# Fitting a helical minibinder to ribonuclease H

This site on ribonuclease H from Halobacteroidaceae poses a mixed chemical problem. Leucines and a tyrosine offer some nonpolar surface, but they lie among asparagines, glutamines and flexible, positively charged side chains. A binder must cover the nonpolar parts while compensating the polar groups for the water it displaces.

Target sequence: MELNIYTDGASRGNPGPGGIGVLIKDGSNNIKEELADYIGEATNNEAEYQAIIAGLKKARELNSESISLFSDSQLVIKQLTGEYRVRSEKLKPYYLEIKELLQDLPDCDFQHIPREENHKADELANLGIDQFQQSRVDSIGDVEQLVAELDEETAEFETSADIESVIDSICDKLNQDEGDSEECLKSGIIYGLLLADKINK

Starting minibinder, 86 residues long: MSIEEILDKLGEAMMQTYFYMEEEGELTKEVIEKFEKGFEELMEVKATMDKEGIRKLIEESEEFAKKHKDYAPELLDVLEELKKAL

Computed backbone of the complex, before any changes:
């Protein structure tokens, strides 16, 4: 199966909240995959590299016979084709990961395309960030609801152990909705700070 | 190698320097403006092949590249090649 892979990385700030978009089509122009994901704090170039890595990993899963990969990042394409050197210590690990992935793949042709020709991948990359940020807003709303429910019960908190137990309970509840233990920990820390502020006042 | 071919190499070296400085967070407004001016001058000399325009481009590009030499080794190399071809 021939695969045409369109990738884009997005960052809200450089560095800032990062996302990746991947669009995979077969040789008949049928969509095989659409990926939108949040990648945490990243520079623009880190996000571009991570989008390519995600696209190549998916191509390996699809058992492709030939790959053409398209990106609107001139730097990254020229680094992957060997025209530009990779000097950045931040980018070297991603570059090396791609080289390692390519050992398990058919020949991959890397091509630069104008940003105007990569609209869907760009949309997916921004969707990855937007979905993460909406999930955080929803989690904060859940914490605010839990705090409101606990107001009737927290009048008697006496120790930091009581606060820690409540944080653990909140983390367990939020982890069911998010599926990411780091996000659960961050939400629990925010709630613990809000609760501690309440107690100390 | 012809002067025209070396001017093409200069354009690529300028682009590589730009991207490397961008990755390292060194693209100030002043630096961006110098690249924009440099690319405009490069396009002009490629269209005219005016030797005085090329010499001016070399002088300005060399000053910039030496100020930012950690990012511009390819640029400095191409500028030396261009000087020898004139």
């Amino acid at each position: 199966m021939e695969l045409n892979i369109y990738t884009d990385g997005a960052s809200r700030g450089n560095p800032g909240p990062g996302g990746i978009g991947v669009l995979i089509k077969d040789g008949s122009n049928n969509i095989k995959e659409e990926l939108a994901d949040y990648i945490g704090e990243a520079t623009n170039n880190e996000a571009e590299y991570q989008a390519i890595i995600a696209g190549l990993k998916k191509a390996r899963e699809l058992n492709s016979e030939s790959i053409s990969l398209f990106s609107d990042s001139q730097l990254v394409i020229k680094q992957l084709t060997g025209e530009y050197r990779v000097r950045s210590e931040k980018l070297k690990p991603y570059y090396l990961e791609i080289k390692e992935l390519l050992q398990d793949l058919p020949d991959c042709d890397f091509q630069h395309i104008p940003r105007e020709e990569n609209h869907k991948a760009d949309e997916l990359a921004n969707l990855g960030i937007d979905q993460f940020q909406q999930s955080r807003v929803d989690s904060i709303g859940d914490v605010e609801q839990l705090v409101a429910e606990l107001d009737e019960e927290t009048a008697e908190f006496e120790t930091s152990a009581d606060i820690e137990s409540v944080i653990d309970s909140i983390c367990d509840k939020l982890n069911q909705d998010e599926g990411d233990s780091e996000e659960c920990l961050k939400s629990g820390i925010i709630y613990g700070l809000l609760l501690a502020d309440k107690i100390n006042k | 190698m012809s002067i025209e071919e070396i001017l093409d190499k200069l354009g690529e070296a300028m682009m590589q320097t730009y991207f490397y400085m961008e990755e390292e967070g060194e693209l100030t407004k002043e630096v961006i403006e110098k690249f924009e001016k440099g690319f405009e001058e490069l396009m002009e000399v490629k269209a005219t092949m005016d030797k005085e325009g090329i010499r001016k481009l070399i002088e300005e590009s060399e000053e910039f590249a030496k100020k930012h030499k950690d990012y511009a080794p390819e640029l400095l190399d191409v500028l030396e090649e261009l000087k020898k071809a004139l």

All structures and effects here are computed rather than measured, with each outcome resting on how a structure prediction model scores the interface. The binder initially meets the target through helices 1 and 4. Each variant carries replacements made in the parent, meaning the best binder so far.

## The contact faces of helices 1 and 4

The first variant is E23L/E74Y. On helix 1, Glu23 hydrogen-bonds to target Asn45 and touches target Ser88 and Leu91, while Glu74 on helix 4 forms salt bridges with target Arg85 and Arg87. Predicted affinity falls, and the binder cannot be placed reliably. Losing the carboxylates may cost useful polar pairings, though neither replacement can be singled out.

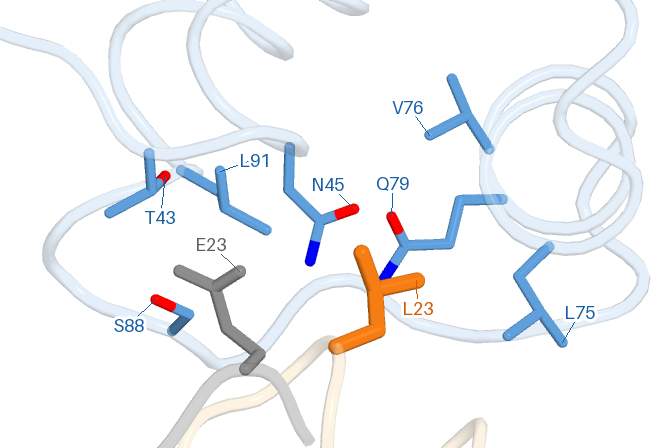
E23L near target Asn45, Ser88 and Leu91, with the old side chain gray, the new one orange and target residues blue. Dashes in these pictures mark polar contacts in a single prediction; the text follows the consensus of the predictions, so the two can differ.

F19N/Y20D puts small polar groups in place of two rings on helix 1: Phe19, which lies against target Leu75 and Tyr84, and Tyr20, which meets target Arg87. This variant underperforms in silico. Its binding geometry is uncertain, plausibly because the pair gives up too much nonpolar surface.

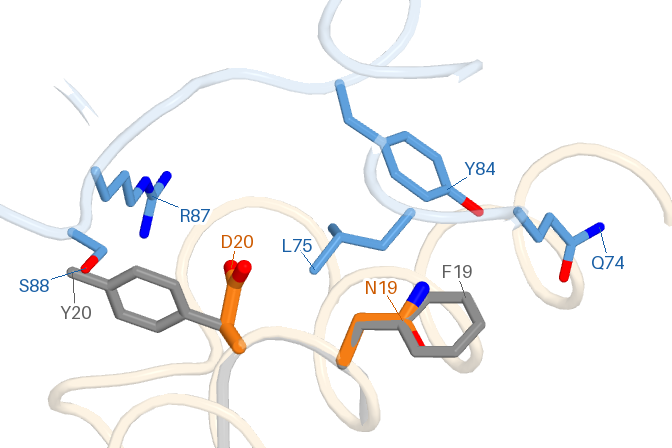
F19N/Y20D laid onto the parent's pose, near target Leu75, Tyr84 and Arg87.

In L10F/P73Q, Leu10 of helix 1 has no consistent target contact, whereas Pro73 of helix 4 rests against target Arg87. The pair is predicted to destabilize the complex. No dependable arrangement emerges, and the cause could lie in the binder's internal packing or in the loss of the proline contact.

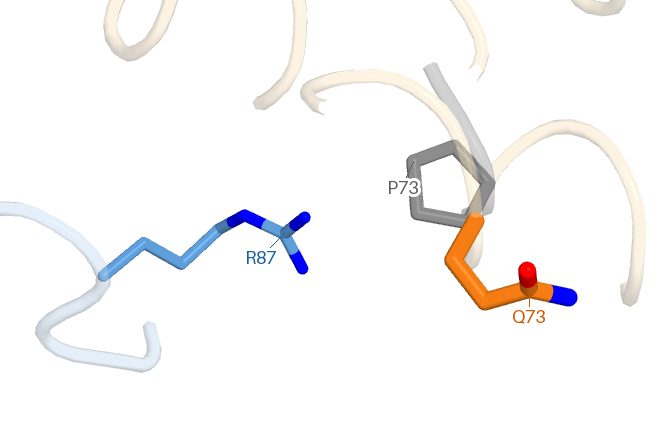
P73Q beside target Arg87.

Y20F/D77Y removes the hydroxyl from Tyr20, a neighbor of target Arg87, and adds a ring on helix 4 where Asp77 has no regular target partner. Predicted affinity rises, and this variant becomes the parent.

The binder shifts on the target. Phe20 now nestles against target Asn45, Leu75, Ser88 and Leu91, with its backbone hydrogen-bonded to that asparagine, and Tyr77 lies against target Arg87. Binder Gln16 gains contact with target Leu75 and a hydrogen bond to target Gln79, and binder Phe19 reaches target Lys78. In exchange, binder Glu12 loses its bonds to target Lys78 and Tyr84, and binder Glu23 its hydrogen bond to target Asn45. A ring without a hydroxyl may settle more easily between leucines while the new tyrosine takes over the arginine, but this variant cannot separate the two effects.

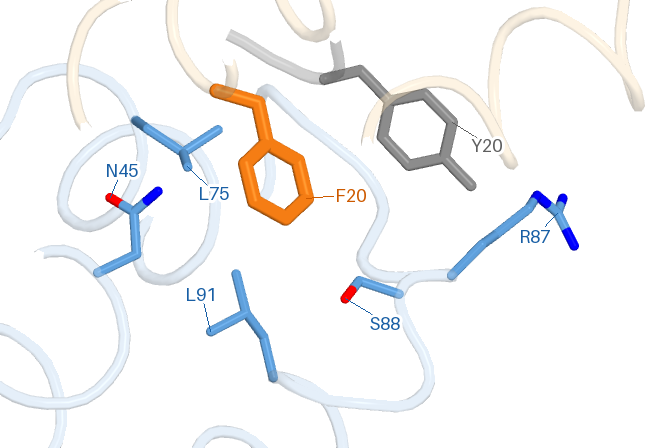
Y20F among target Asn45, Leu75, Arg87, Ser88 and Leu91.

E12D/Y77K shortens Glu12, which now only grazes target Glu83 and Tyr84, and exchanges the ring beside target Arg87 for lysine. The result is expected to be a much weaker binder, and its position is unresolved. Placing a positive charge next to arginine is a plausible cause, although Asp12 may also contribute.

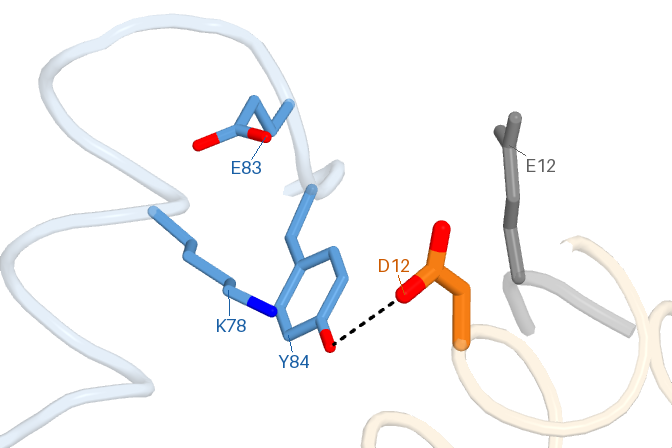
E12D near target Lys78, Glu83 and Tyr84.

## Helix 1 and the target's asparagines

E24Q turns an acid into an amide of similar size. In the parent, Glu24 hydrogen-bonds to target Thr43 and Asn45 and, through its backbone, to target Asn14. Predicted affinity falls sharply, and the model finds no convincing placement. Since the shape hardly changes, the site probably favors the charge or the accepting oxygens of a carboxylate.

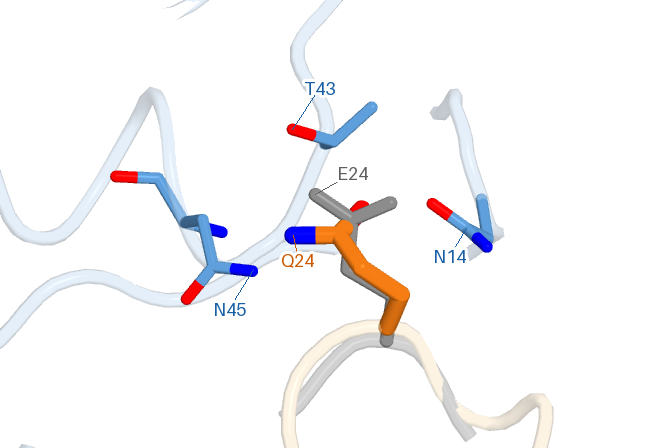
E24Q laid onto the parent's pose, with target Asn14, Thr43 and Asn45.

E24D shortens that same side chain, the partner of target Thr43 and Asn45, by one methylene. This variant outperforms the parent in silico and is carried forward. Asp24 keeps the bonds to target Asn14 and Asn45, lets go of target Thr43, and adds hydrogen bonds to the backbone of target Asn44 and Asn45. Binder Glu23 also comes to touch target Asn44. The shorter acid seems to present its oxygens well to backbone NH groups, with less flexibility to lose on binding.

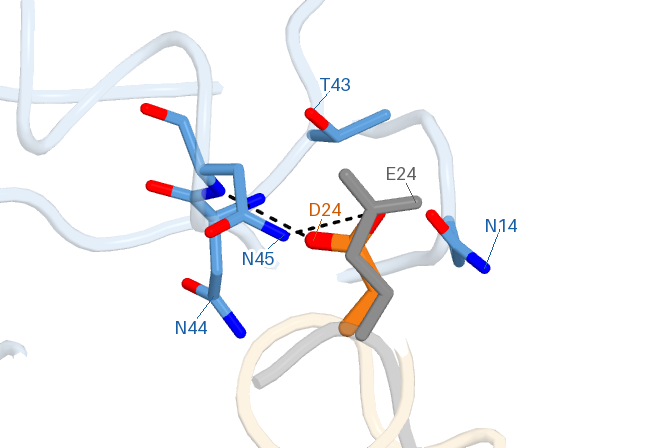
E24D with target Asn14, Thr43, Asn44 and Asn45.

F20W/D24K enlarges the ring between target Leu75 and Leu91 and reverses the charge facing the backbone of target Asn44 and Asn45. It is far inferior by the score, with no trustworthy binding geometry. Lysine cannot accept the hydrogen bonds that aspartate does, and tryptophan may be too bulky, so either could be responsible.

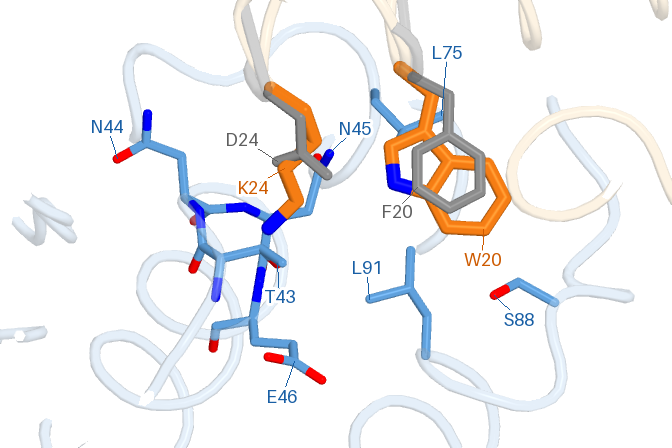
F20W/D24K laid onto the parent's pose, near target Asn44, Asn45, Leu75 and Leu91.

## Across the interface, from the target's Arg87 to its Tyr84

Y77Q substitutes a flexible amide for the helix 4 ring that lies against target Arg87. It is predicted to destabilize the complex greatly. The binder adopts a different pose, in which Gln77 has no lasting target contact. This suggests that a flat ring against the arginine helps to set the binder's orientation.

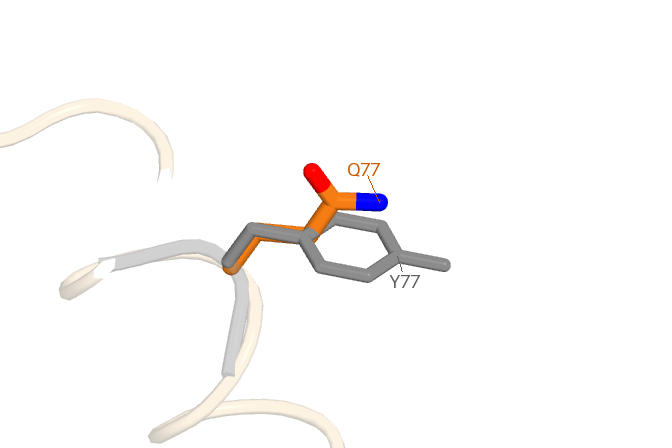
Y77Q with the parent laid onto the new pose, where no target residue is close enough to be drawn.

Q16E/F20N alters the middle of the helix 1 face. Gln16 touches target Leu75 and Tyr84 and hydrogen-bonds to target Gln79, while Phe20 covers the target's leucines. Predicted affinity drops steeply, and no clear docking mode remains. Likely costs, inseparable here, are the lost ring and a new charge beside a nonpolar patch.

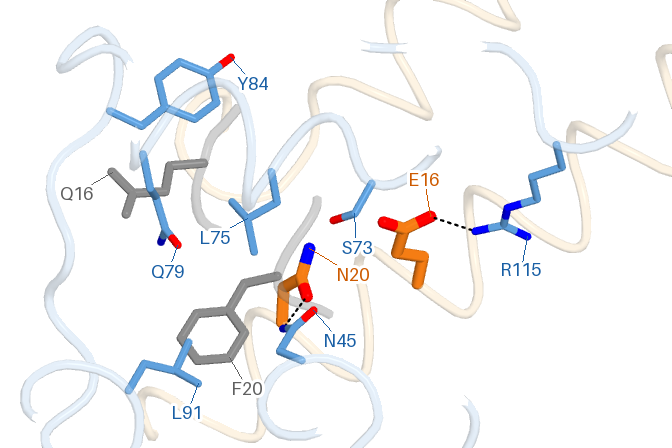
Q16E/F20N near target Asn45, Leu75, Gln79, Tyr84 and Leu91.

E23S trims Glu23, which touches target Asn44 and Asn45 but sits near the like charge of target Glu48. Predicted affinity is essentially unchanged, so the parent keeps its glutamate. Ser23 hydrogen-bonds to both asparagines, and these bonds, along with reduced repulsion, may just offset the loss of the longer side chain's surface.

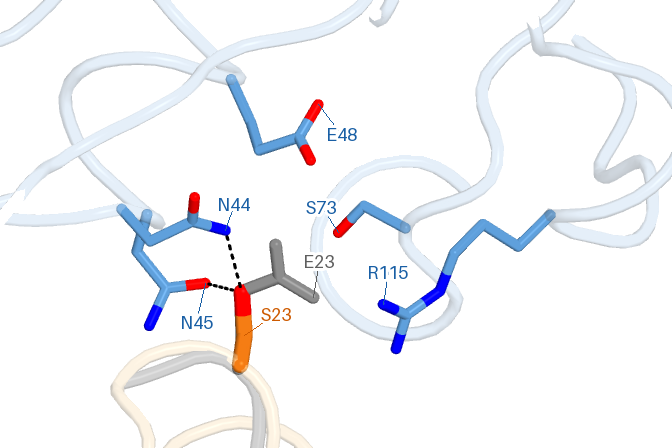
E23S with target Asn44, Asn45 and Glu48.

E12I places a branched, nonpolar residue on helix 1 where Glu12 merely brushes target Tyr84. The variant underperforms badly in silico and cannot be positioned with confidence. So slight a contact does not explain so large an effect.

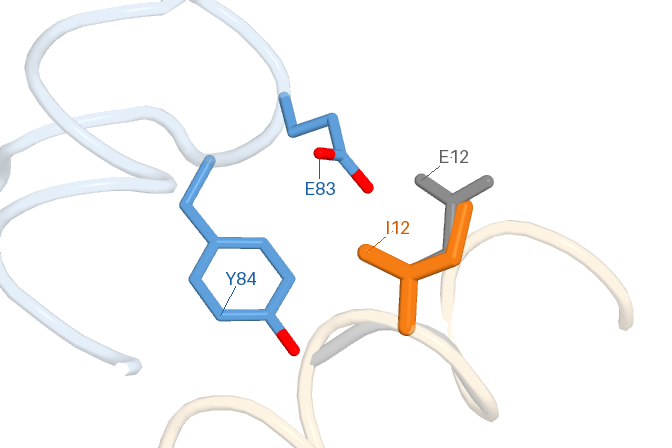
E12I laid onto the parent's pose, near target Glu83 and Tyr84.

## Helix 4 and the target's arginine loop

P73I replaces the proline that sits against target Arg87 and Ser88. A far weaker binder is expected, and the model settles on no reliable complex. Isoleucine is also nonpolar, so proline's compact shape or its constraint on the backbone may be what matters.

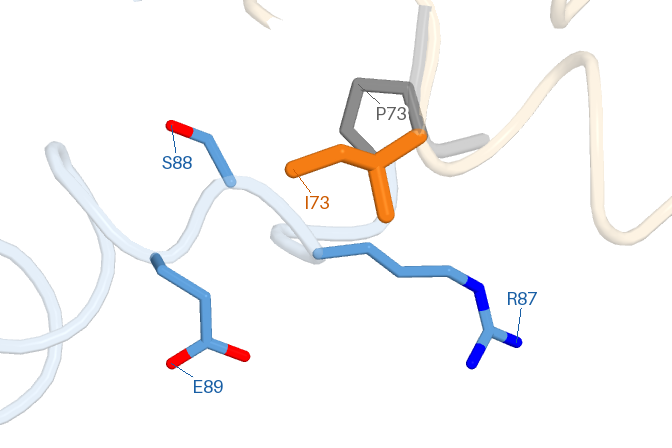
P73I laid onto the parent's pose, beside target Arg87, Ser88 and Glu89.

Y77H offers target Arg87 a smaller, more polar ring than that of its current partner, Tyr77. The variant is inferior by the score. His77 still lies against the arginine and also hydrogen-bonds to it. The loss is milder than with glutamine, which fits the idea that broad aromatic surface counts for more here than an added hydrogen bond.

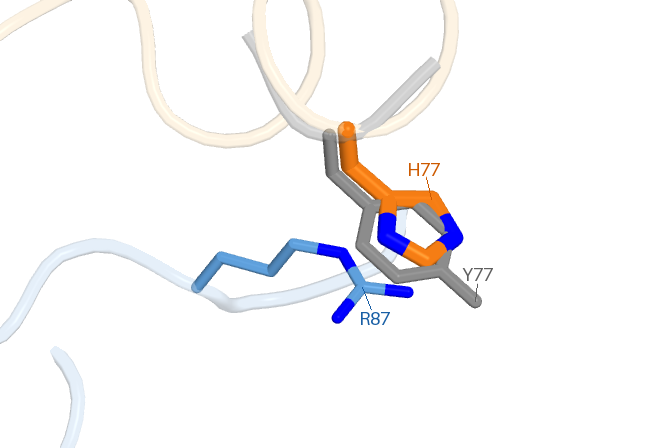
Y77H beside target Arg87.

E12D/P73Y shortens the acid at the edge of target Tyr84 and puts a large ring where Pro73 meets target Arg87 and Ser88. Predicted affinity falls a long way, leaving the binder's placement in doubt. Each position has already proved sensitive alone, so either replacement could account for this.

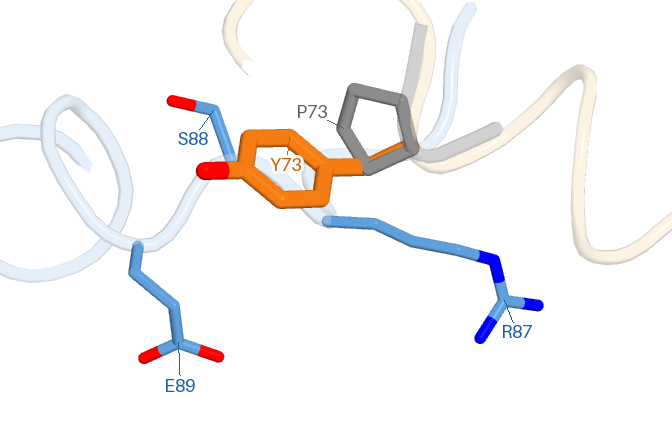
P73Y laid onto the parent's pose, beside target Arg87, Ser88 and Glu89.

## Helix 1 beside the target's Gln74 and Tyr84

F19K/E26A changes Phe19, now in contact with target Gln74 and Tyr84, and the loop residue Glu26, which hydrogen-bonds to target Asn14. The pair is predicted to destabilize the complex severely, and no well-defined pose results. A charge in a partly nonpolar setting, the missing loop bond, or both could be the reason.

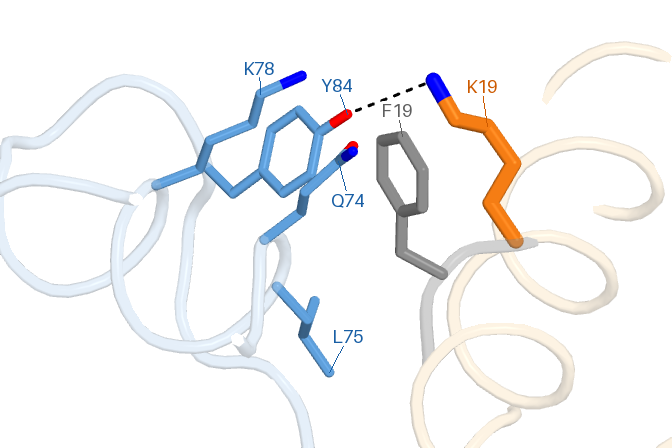
F19K near target Gln74, Leu75, Lys78 and Tyr84.

F19L/E23S exchanges the ring beside target Gln74 and Tyr84 for an aliphatic side chain and again trims the glutamate next to target Asn44, Asn45 and Glu48. This variant is superior by the score and becomes the parent. Leu19 keeps the ring's partners and also reaches target Leu75, while Ser23 hydrogen-bonds to target Asn44 and Asn45. Because E23S alone makes little difference, the gain probably comes from a better fit of leucine, though it may depend on having serine nearby.

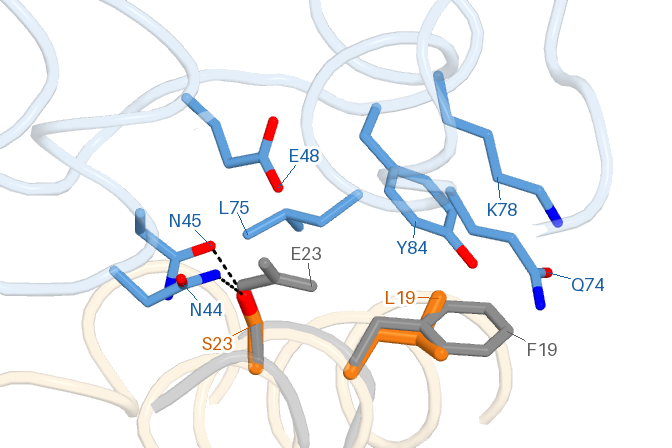
F19L/E23S with target Asn44, Asn45, Glu48, Gln74, Leu75 and Tyr84.

## The interface as a whole

The best design overall carries F19L/Y20F/E23S/D24 in place of the starting helix 1 residues, together with Tyr77, or in full F19L/Y20F/E23S/E24D/D77Y. It is expected to be a much stronger binder than the starting design, and its interface is modelled with confidence.

Final sequence: MSIEEILDKLGEAMMQTYLFMESDGELTKEVIEKFEKGFEELMEVKATMDKEGIRKLIEESEEFAKKHKDYAPELLYVLEELKKAL

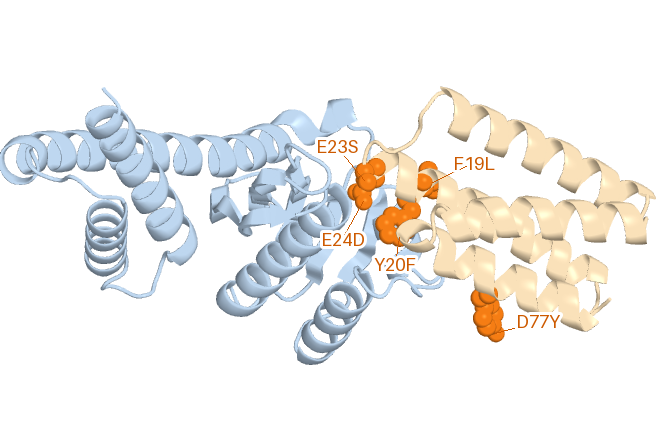
The final complex, with the target pale blue, the binder pale orange and side chains that differ from the start as orange spheres.

The predictions favor a nonpolar center on binder helix 1, with Leu19 against target Leu75 and Tyr84, and Phe20 between target Leu75 and Leu91. Alongside, the neutral amide of binder Gln16 hydrogen-bonds to target Gln79 and the backbone of target Arg85.

At the target's Asn44 and Asn45, they favor short polar side chains, above all aspartate at binder position 24, with position 23 accepting serine or glutamate. Binder Glu26 and Tyr71 add hydrogen bonds to target Asn14. On helix 4, the favored arrangement surrounds target Arg87 with a compact Pro73, an acidic Glu74 and a broad aromatic Tyr77.

Single replacements argue against an amide at binder position 24, glutamine or histidine at 77, and isoleucine at 73 or even at the lightly touching position 12. With less certainty, paired replacements suggest avoiding polar or charged side chains at 19 and 20, as well as the combination of a larger ring at 20 with a positive charge at 24.